The residue to meet first is an aspartate in an acidic loop, which the starting nanobody cradled with a run of hydrogen bonds. It belongs to our target, a DUF6894 domain-containing protein from Bradyrhizobium.

Here is the target: MPRYYFDTSDNEKFVPDDVGVEIASFEDVKREASRAMADFAKDVLPGSVVRTLAIVVRDGGGPVLRVGLRFEIEHAAVR

And here is the starting nanobody: QVQLVESGGGLVQAGGSLKVSCAASGRTISTYTMAWFRQAPGKEREFVSGITSGDRTAYADSVKGRFTISRDNTKNTVSLQMDSLKPEDTAVYYCAALPPTFSLSRKPEYYDYWGQGTQVTVSS

The two are predicted to dock like this:
Amino acid sequence: MPRYYFDTSDNEKFVPDDVGVEIASFEDVKREASRAMADFAKDVLPGSVVRTLAIVVRDGGGPVLRVGLRFEIEHAAVR
Amino acid sequence: QVQLVESGGGLVQAGGSLKVSCAASGRTISTYTMAWFRQAPGKEREFVSGITSGDRTAYADSVKGRFTISRDNTKNTVSLQMDSLKPEDTAVYYCAALPPTFSLSRKPEYYDYWGQGTQVTVSS
């Protein structure tokens, strides 16, 4: 099975995956990356005003998928 | 904020077994990457084992087949079962945590939260 590495970033903080995991299909890679992003966002977004999260998936040939999330709270104009 | 507290360290004879546990408080760690590191006197802190939210595990080569990492989400704990212990396993064992991520790193500088450590001593 192919081995994939899931690197994460939270604004400027970057955490590389130096272990990786074997995943049989790219559809499962997309599903796992999406689930990981959802969990990540749930943990870090409450209390945030502006946040940029990313998960970059690599294989033996380099990056093959990026899951990004830009989050911001914008105050409405005075009413 | 996550607070981590290790327990279960002690003195054990070579060939024996010991289980160390890490209790987390302040946040549920079910989605966190958790890891065990160890540090012997005069040495760098080294990776022992890790587990992601998807229960993907990794082990240092020196402990593969002897150590088993596990997570208990109902108790908000991660544990390390250490079998066939050797004097070389003598160290302070540290629990470490990363925010929810599928990443797993063997490098201690990437972990945000650390416990105080628990001493494991293996006598010959």

Every structure you will hear about was predicted, and every effect on binding was judged from those models rather than measured. Numbering runs sequentially along each chain, without an antibody scheme.

That aspartate is D18. Beside its loop lie strands carrying the target's F6, T8, K13 and V15, and a helical face running from E32 to V44. The binder's CDR3 reached across all three regions. Each step made swaps in the best design so far, which I'll call the parent.

## Step 1: K107→R

As a result of K107→R in CDR3, predicted affinity was neither gained nor lost. The lysine only grazed the target's D18, and so did the arginine. The charge was unchanged and the contact marginal, so the parent stayed.

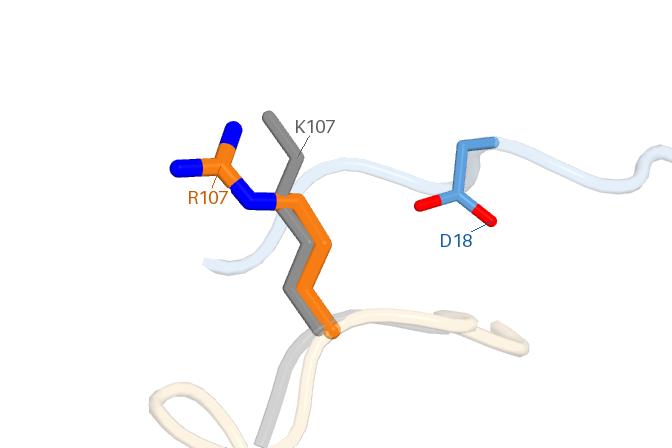
K107→R beside the target's D18, with the old side chain gray, the new one orange and target residues blue. Dashes in these pictures mark polar contacts in a single prediction; the text goes by what most predictions agree on, which may be fewer bonds.

## Step 2: G54→W

For G54→W in CDR2, the computed verdict was an equivalent binder. The glycine had no consistent contact, whereas tryptophan lay against the target's helix at E32 and R35. Meanwhile the binder's S105 lost its hydrogen bond to D18, which may have offset the added packing. We kept the glycine.

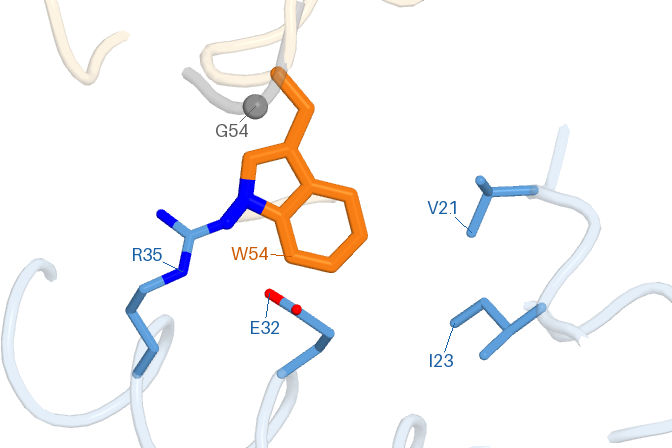
G54→W with the target's V21, I23, E32 and R35.

## Step 3: T31→V and L104→D

The predicted effect of T31→V in CDR1 with L104→D in CDR3 was far weaker binding. In the parent, T31 rested on the target's D39, while L104 touched V19 and made a backbone hydrogen bond with D18. The variant could not be placed reliably and was dropped. A carboxylate beside that acidic loop is a plausible culprit, but the swaps came together.

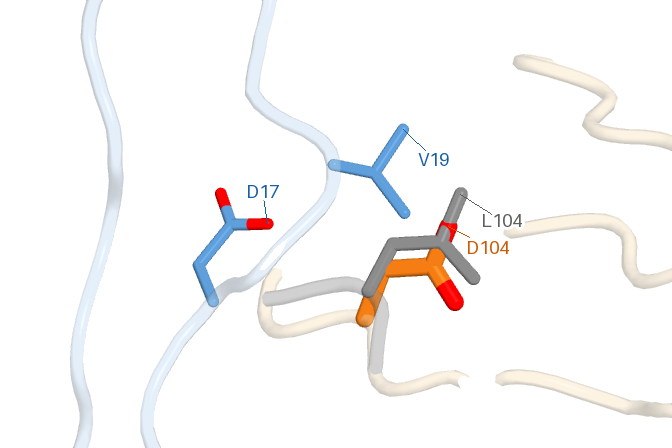
L104→D with the target's D17 and V19.

## Step 4: P100→Y and Y110→E

Relative to the parent, P100→Y with Y110→E, both in CDR3, was predicted to bind worse. Proline had sat against the target's D39 and D43; tyrosine reached T8, V15 and F40 instead. Glutamate at 110 kept V15 but let go of P16. The binder's T101 moved from T8 to D39, and the S105 hydrogen bond disappeared. We couldn't divide the blame, and neither swap was kept.

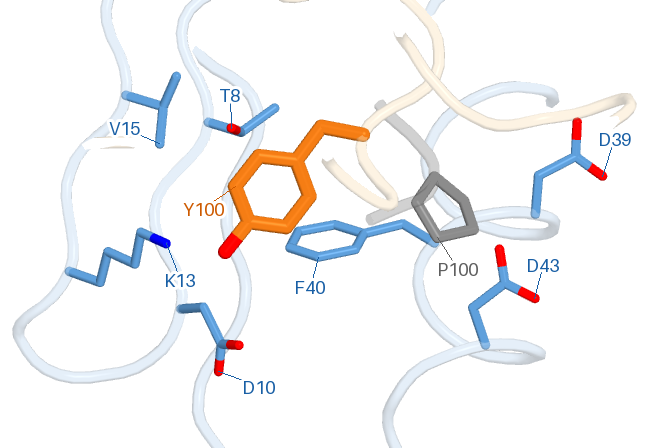
P100→Y among the target's T8, D10, K13, V15, D39, F40 and D43.

## Step 5: L104→Y

With L104→Y, predicted affinity fell. Tyrosine preserved both the backbone bond to the target's D18 and the contact with V19, but neighbouring S105 lost its bond to D18. Perhaps the larger ring fitted less comfortably, though that same bond vanished without penalty in step 2. Leucine stayed.

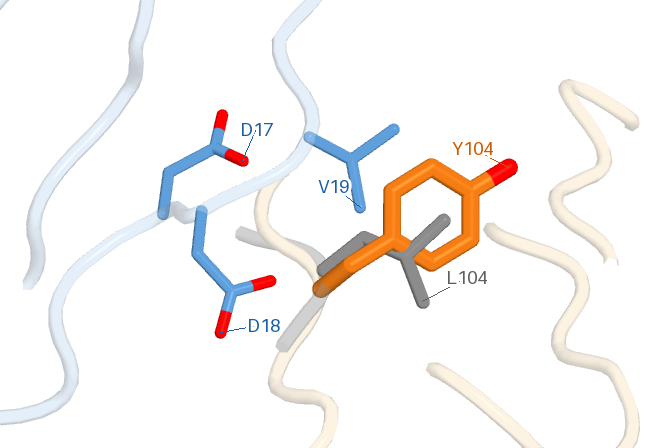
L104→Y beside the target's D17, D18 and V19.

## Step 6: Y110→N

The modelled verdict on Y110→N was an impaired binder. Tyrosine had covered the target's V15 and P16. Asparagine held V15 and showed a backbone hydrogen bond to K13, but P16 was released, as was the S105 bond. A small polar side chain probably suited this greasy patch poorly, and it was discarded.

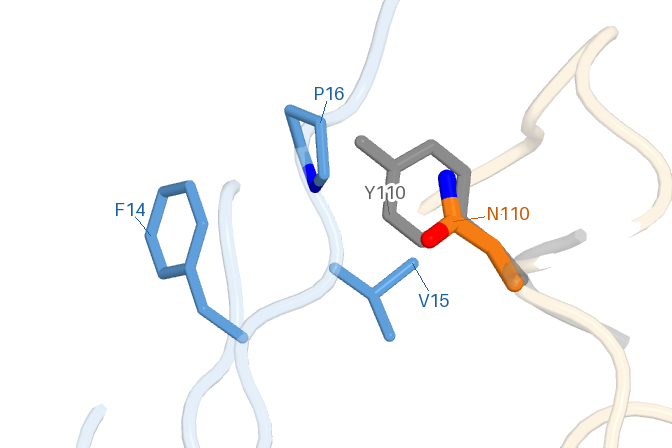
Y110→N with the target's F14, V15 and P16.

## Step 7: F102→I

The expected effect of F102→I in CDR3 was stronger binding. Phenylalanine had touched only the target's F6. Isoleucine kept that and also met E32, A36, F40 and I55, between the strands and the helix. The binder's P100 gained F40 and V44, and T31 hydrogen-bonded to D43. Notice that the smaller residue reached more, presumably because its branched shape settled into this largely hydrophobic hollow. This became the parent.

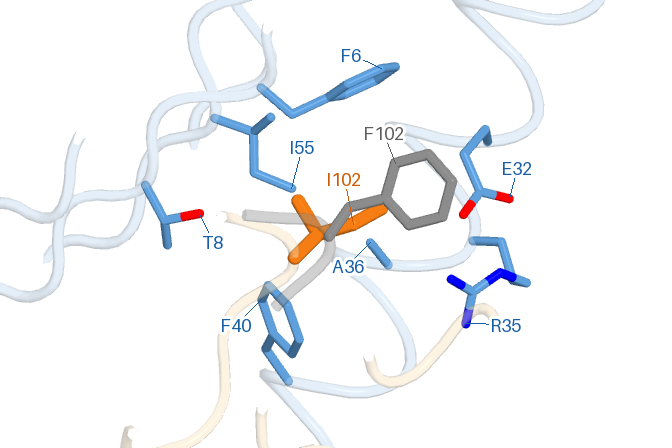
F102→I among the target's F6, T8, E32, R35, A36, F40 and I55.

## Step 8: I102→P

Against that new parent, I102→P was predicted to bind about the same. Proline retained the target's F6, A36 and I55 but gave up E32 and F40, and the neighbouring gains of step 7 were lost. A compact nonpolar residue in the hollow was apparently enough. Isoleucine remained.

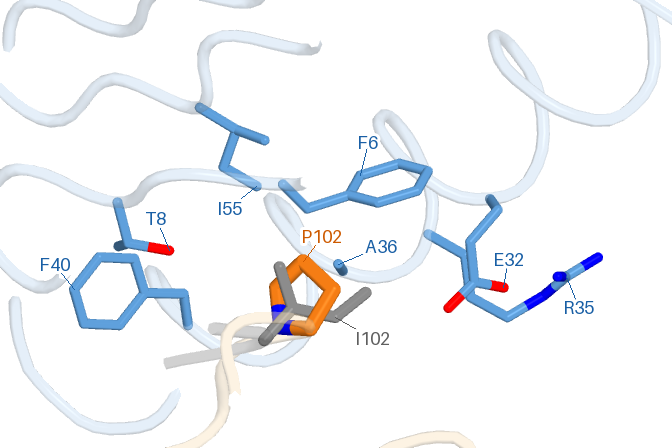
I102→P among the target's F6, T8, E32, R35, A36, F40 and I55.

## Step 9: T101→H and Y110→L

As a result of T101→H and Y110→L in CDR3, predicted affinity was lost. Threonine had hydrogen-bonded to the target's T8; histidine turned toward F40 and V44 and bonded to D43. Leucine merely brushed V15. The whole binder shifted, and its R56 lost a salt bridge to D17. Leaving T8 may have been costly, but neither swap was isolated, and both were dropped.

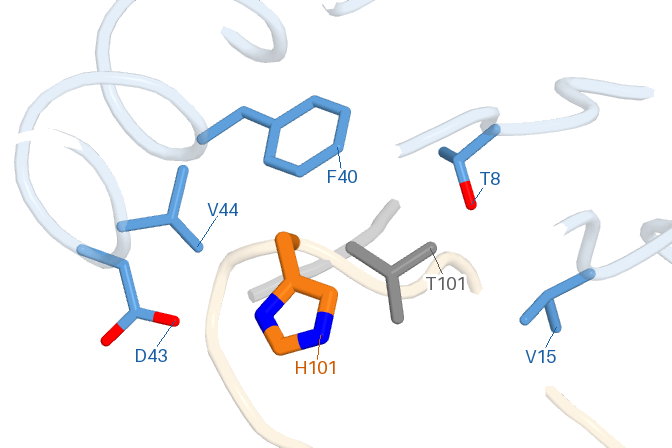
T101→H with the target's T8, V15, F40, D43 and V44.

## Step 10: Y110→I

For Y110→I, the computed verdict was an equivalent binder, so tyrosine stayed. Isoleucine hardly reached the target's V15 and lost P16 and the backbone bond to K13. The binder's R56 traded its D17 salt bridge for contacts with I23 and E32, and F47 met V19, perhaps compensating. Evidently the ring was dispensable here, which casts some suspicion on the histidine in step 9.

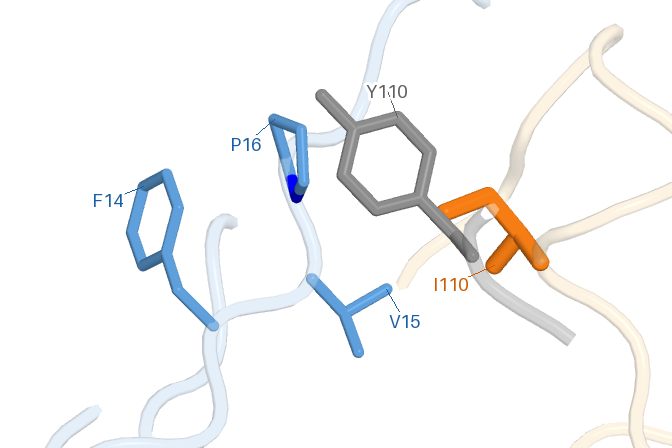
Y110→I with the target's F14, V15 and P16.

## Step 11: L98→E and P100→Y

The predicted effect of L98→E with P100→Y in CDR3 was stronger binding. Glutamate kept leucine's contact with the target's V15 and added a salt bridge to K13. Tyrosine covered F40, D43 and V44, as proline had, and the binder's T31 gained F40. Recall that this tyrosine lay differently in step 4, with another parent and another partner. The salt bridge is an attractive explanation, but the credit belongs to the pair, and both were carried forward.

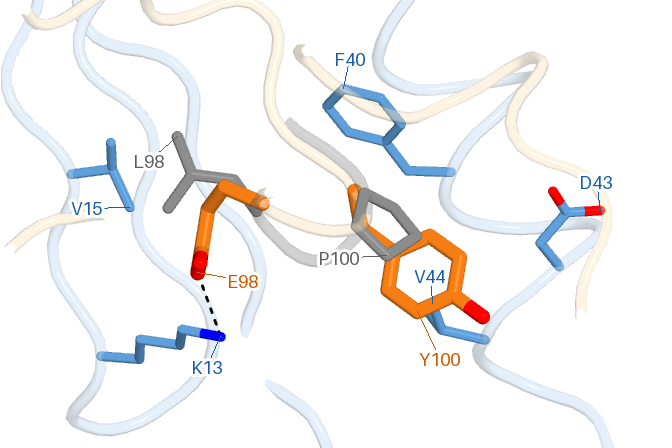
L98→E and P100→Y with the target's K13, V15, F40, D43 and V44.

## Step 12: Y100→E and K107→D

Relative to the parent, Y100→E with K107→D was predicted to bind far worse. Tyrosine had lain over the target's F40, D43 and V44, and lysine had skimmed D18. The variant found no dependable binding position and was set aside. Each swap introduced negative charge near a target aspartate, so repulsion at either place could have contributed.

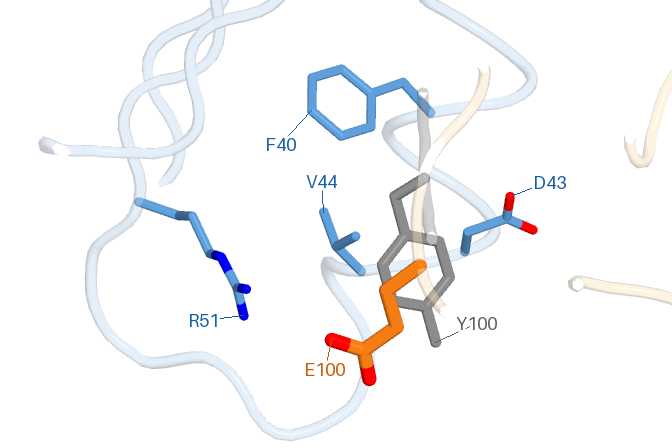
Y100→E with the target's F40, D43, V44 and R51.

## Step 13: T101→L and D112→L

With T101→L and D112→L in CDR3, predicted affinity dropped sharply. Leucine at 101 abandoned the target's T8 for D39 and F40, while leucine at 112 could not replace the salt bridge to K13. The binder's Y100 swung from D43 toward D10, K13 and V15. Both swaps removed polar anchors, and either might have mattered. The parent stood.

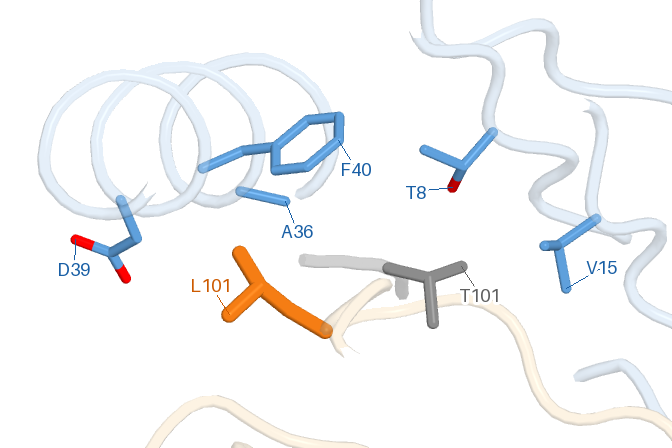
T101→L with the target's T8, V15, A36, D39 and F40.

## Step 14: T52→R

The modelled verdict on T52→R in CDR2 was an improved binder. Threonine had no lasting contact. Arginine formed a salt bridge with the target's D17, hydrogen-bonded to the G20 backbone and lay along V21. Next door, the binder's S53 gained hydrogen bonds to R35 and touched F40, although the T31–F40 and A58–V19 contacts went. A long, positive side chain seemed well matched to the acidic loop, and this became the parent.

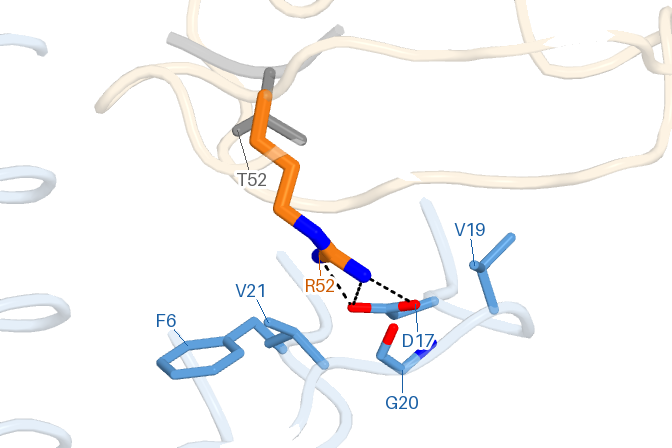
T52→R with the target's F6, D17, V19, G20 and V21.

## Step 15: R52→K and E98→D

The expected effect of R52→K with E98→D was much weaker binding. Both salt bridges survived, to the target's D17 and K13. But lysine lost G20 and V21, the shorter aspartate lost V15, and the binder's S53 let go of R35 and F40. Charge alone was apparently insufficient, though we couldn't say which swap cost more. Neither was kept.

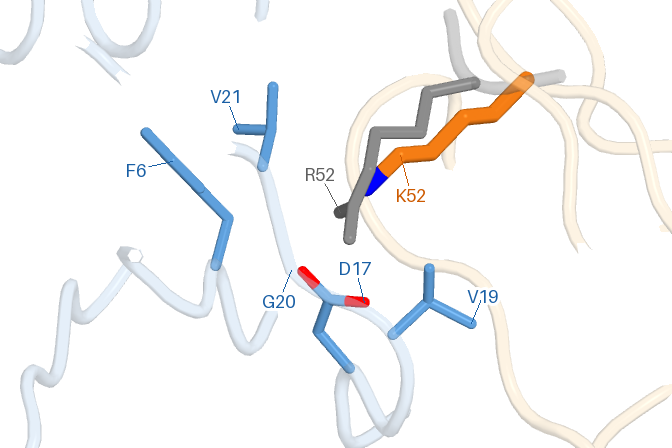
R52→K with the target's F6, D17, V19, G20 and V21.

## Step 16: L104→G

Compared with the parent, L104→G was predicted to bind far worse. Glycine kept the backbone bond to the target's D18 and added one to D17, but had no side chain for V19. The binder's R52 lost G20, and S53 loosened from the helix. Together with step 5, this suggested that leucine's size and shape mattered; glycine may also have made the loop floppier. Leucine stayed.

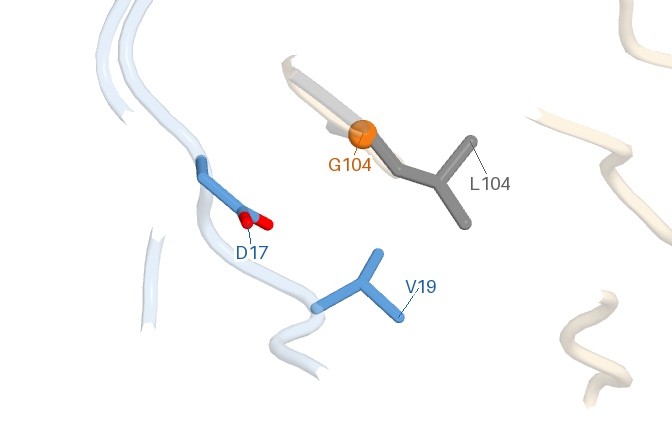
L104→G beside the target's D17 and V19.

## What this target wants

The best design was the one from step 14, carrying T52→R, L98→E, P100→Y and F102→I. It was predicted to bind far better than the start, with a confidently modelled interface.

Its sequence: QVQLVESGGGLVQAGGSLKVSCAASGRTISTYTMAWFRQAPGKEREFVSGIRSGDRTAYADSVKGRFTISRDNTKNTVSLQMDSLKPEDTAVYYCAAEPYTISLSRKPEYYDYWGQGTQVTVSS

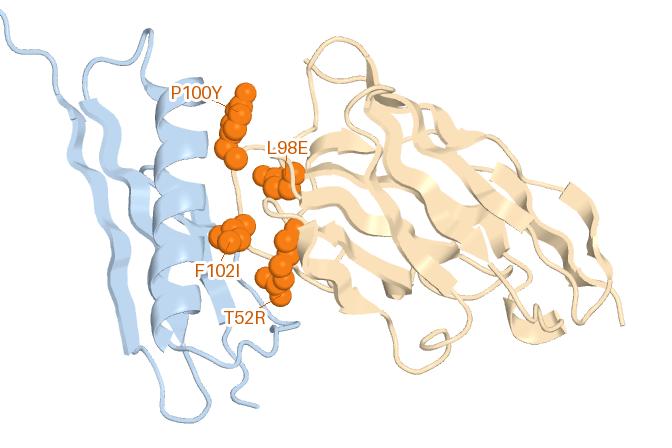
The whole final complex, with the target pale blue, the binder pale orange and side chains changed from the start as orange spheres.

The predictions favor a compact nonpolar residue at binder position 102, against the target's F6, A36 and I55. At the acidic loop they favor arginine at 52, reaching D17, G20 and V21, and leucine at 104 against V19. The binder's S103, never varied, hydrogen-bonded along the target's strands, while S105 and R106 held D18.

The models also favor retaining T101 on the target's T8, E98 and D112 around K13, and Y100 over F40 and V44, although those positions were only changed in pairs. Position 110 tolerated isoleucine but not asparagine.

What the predictions discourage is new negative charge near the target's aspartates, greasy replacements for polar anchors, a bulky ring or a glycine at 104, and substitutes that keep a charge while giving up the contacts around it.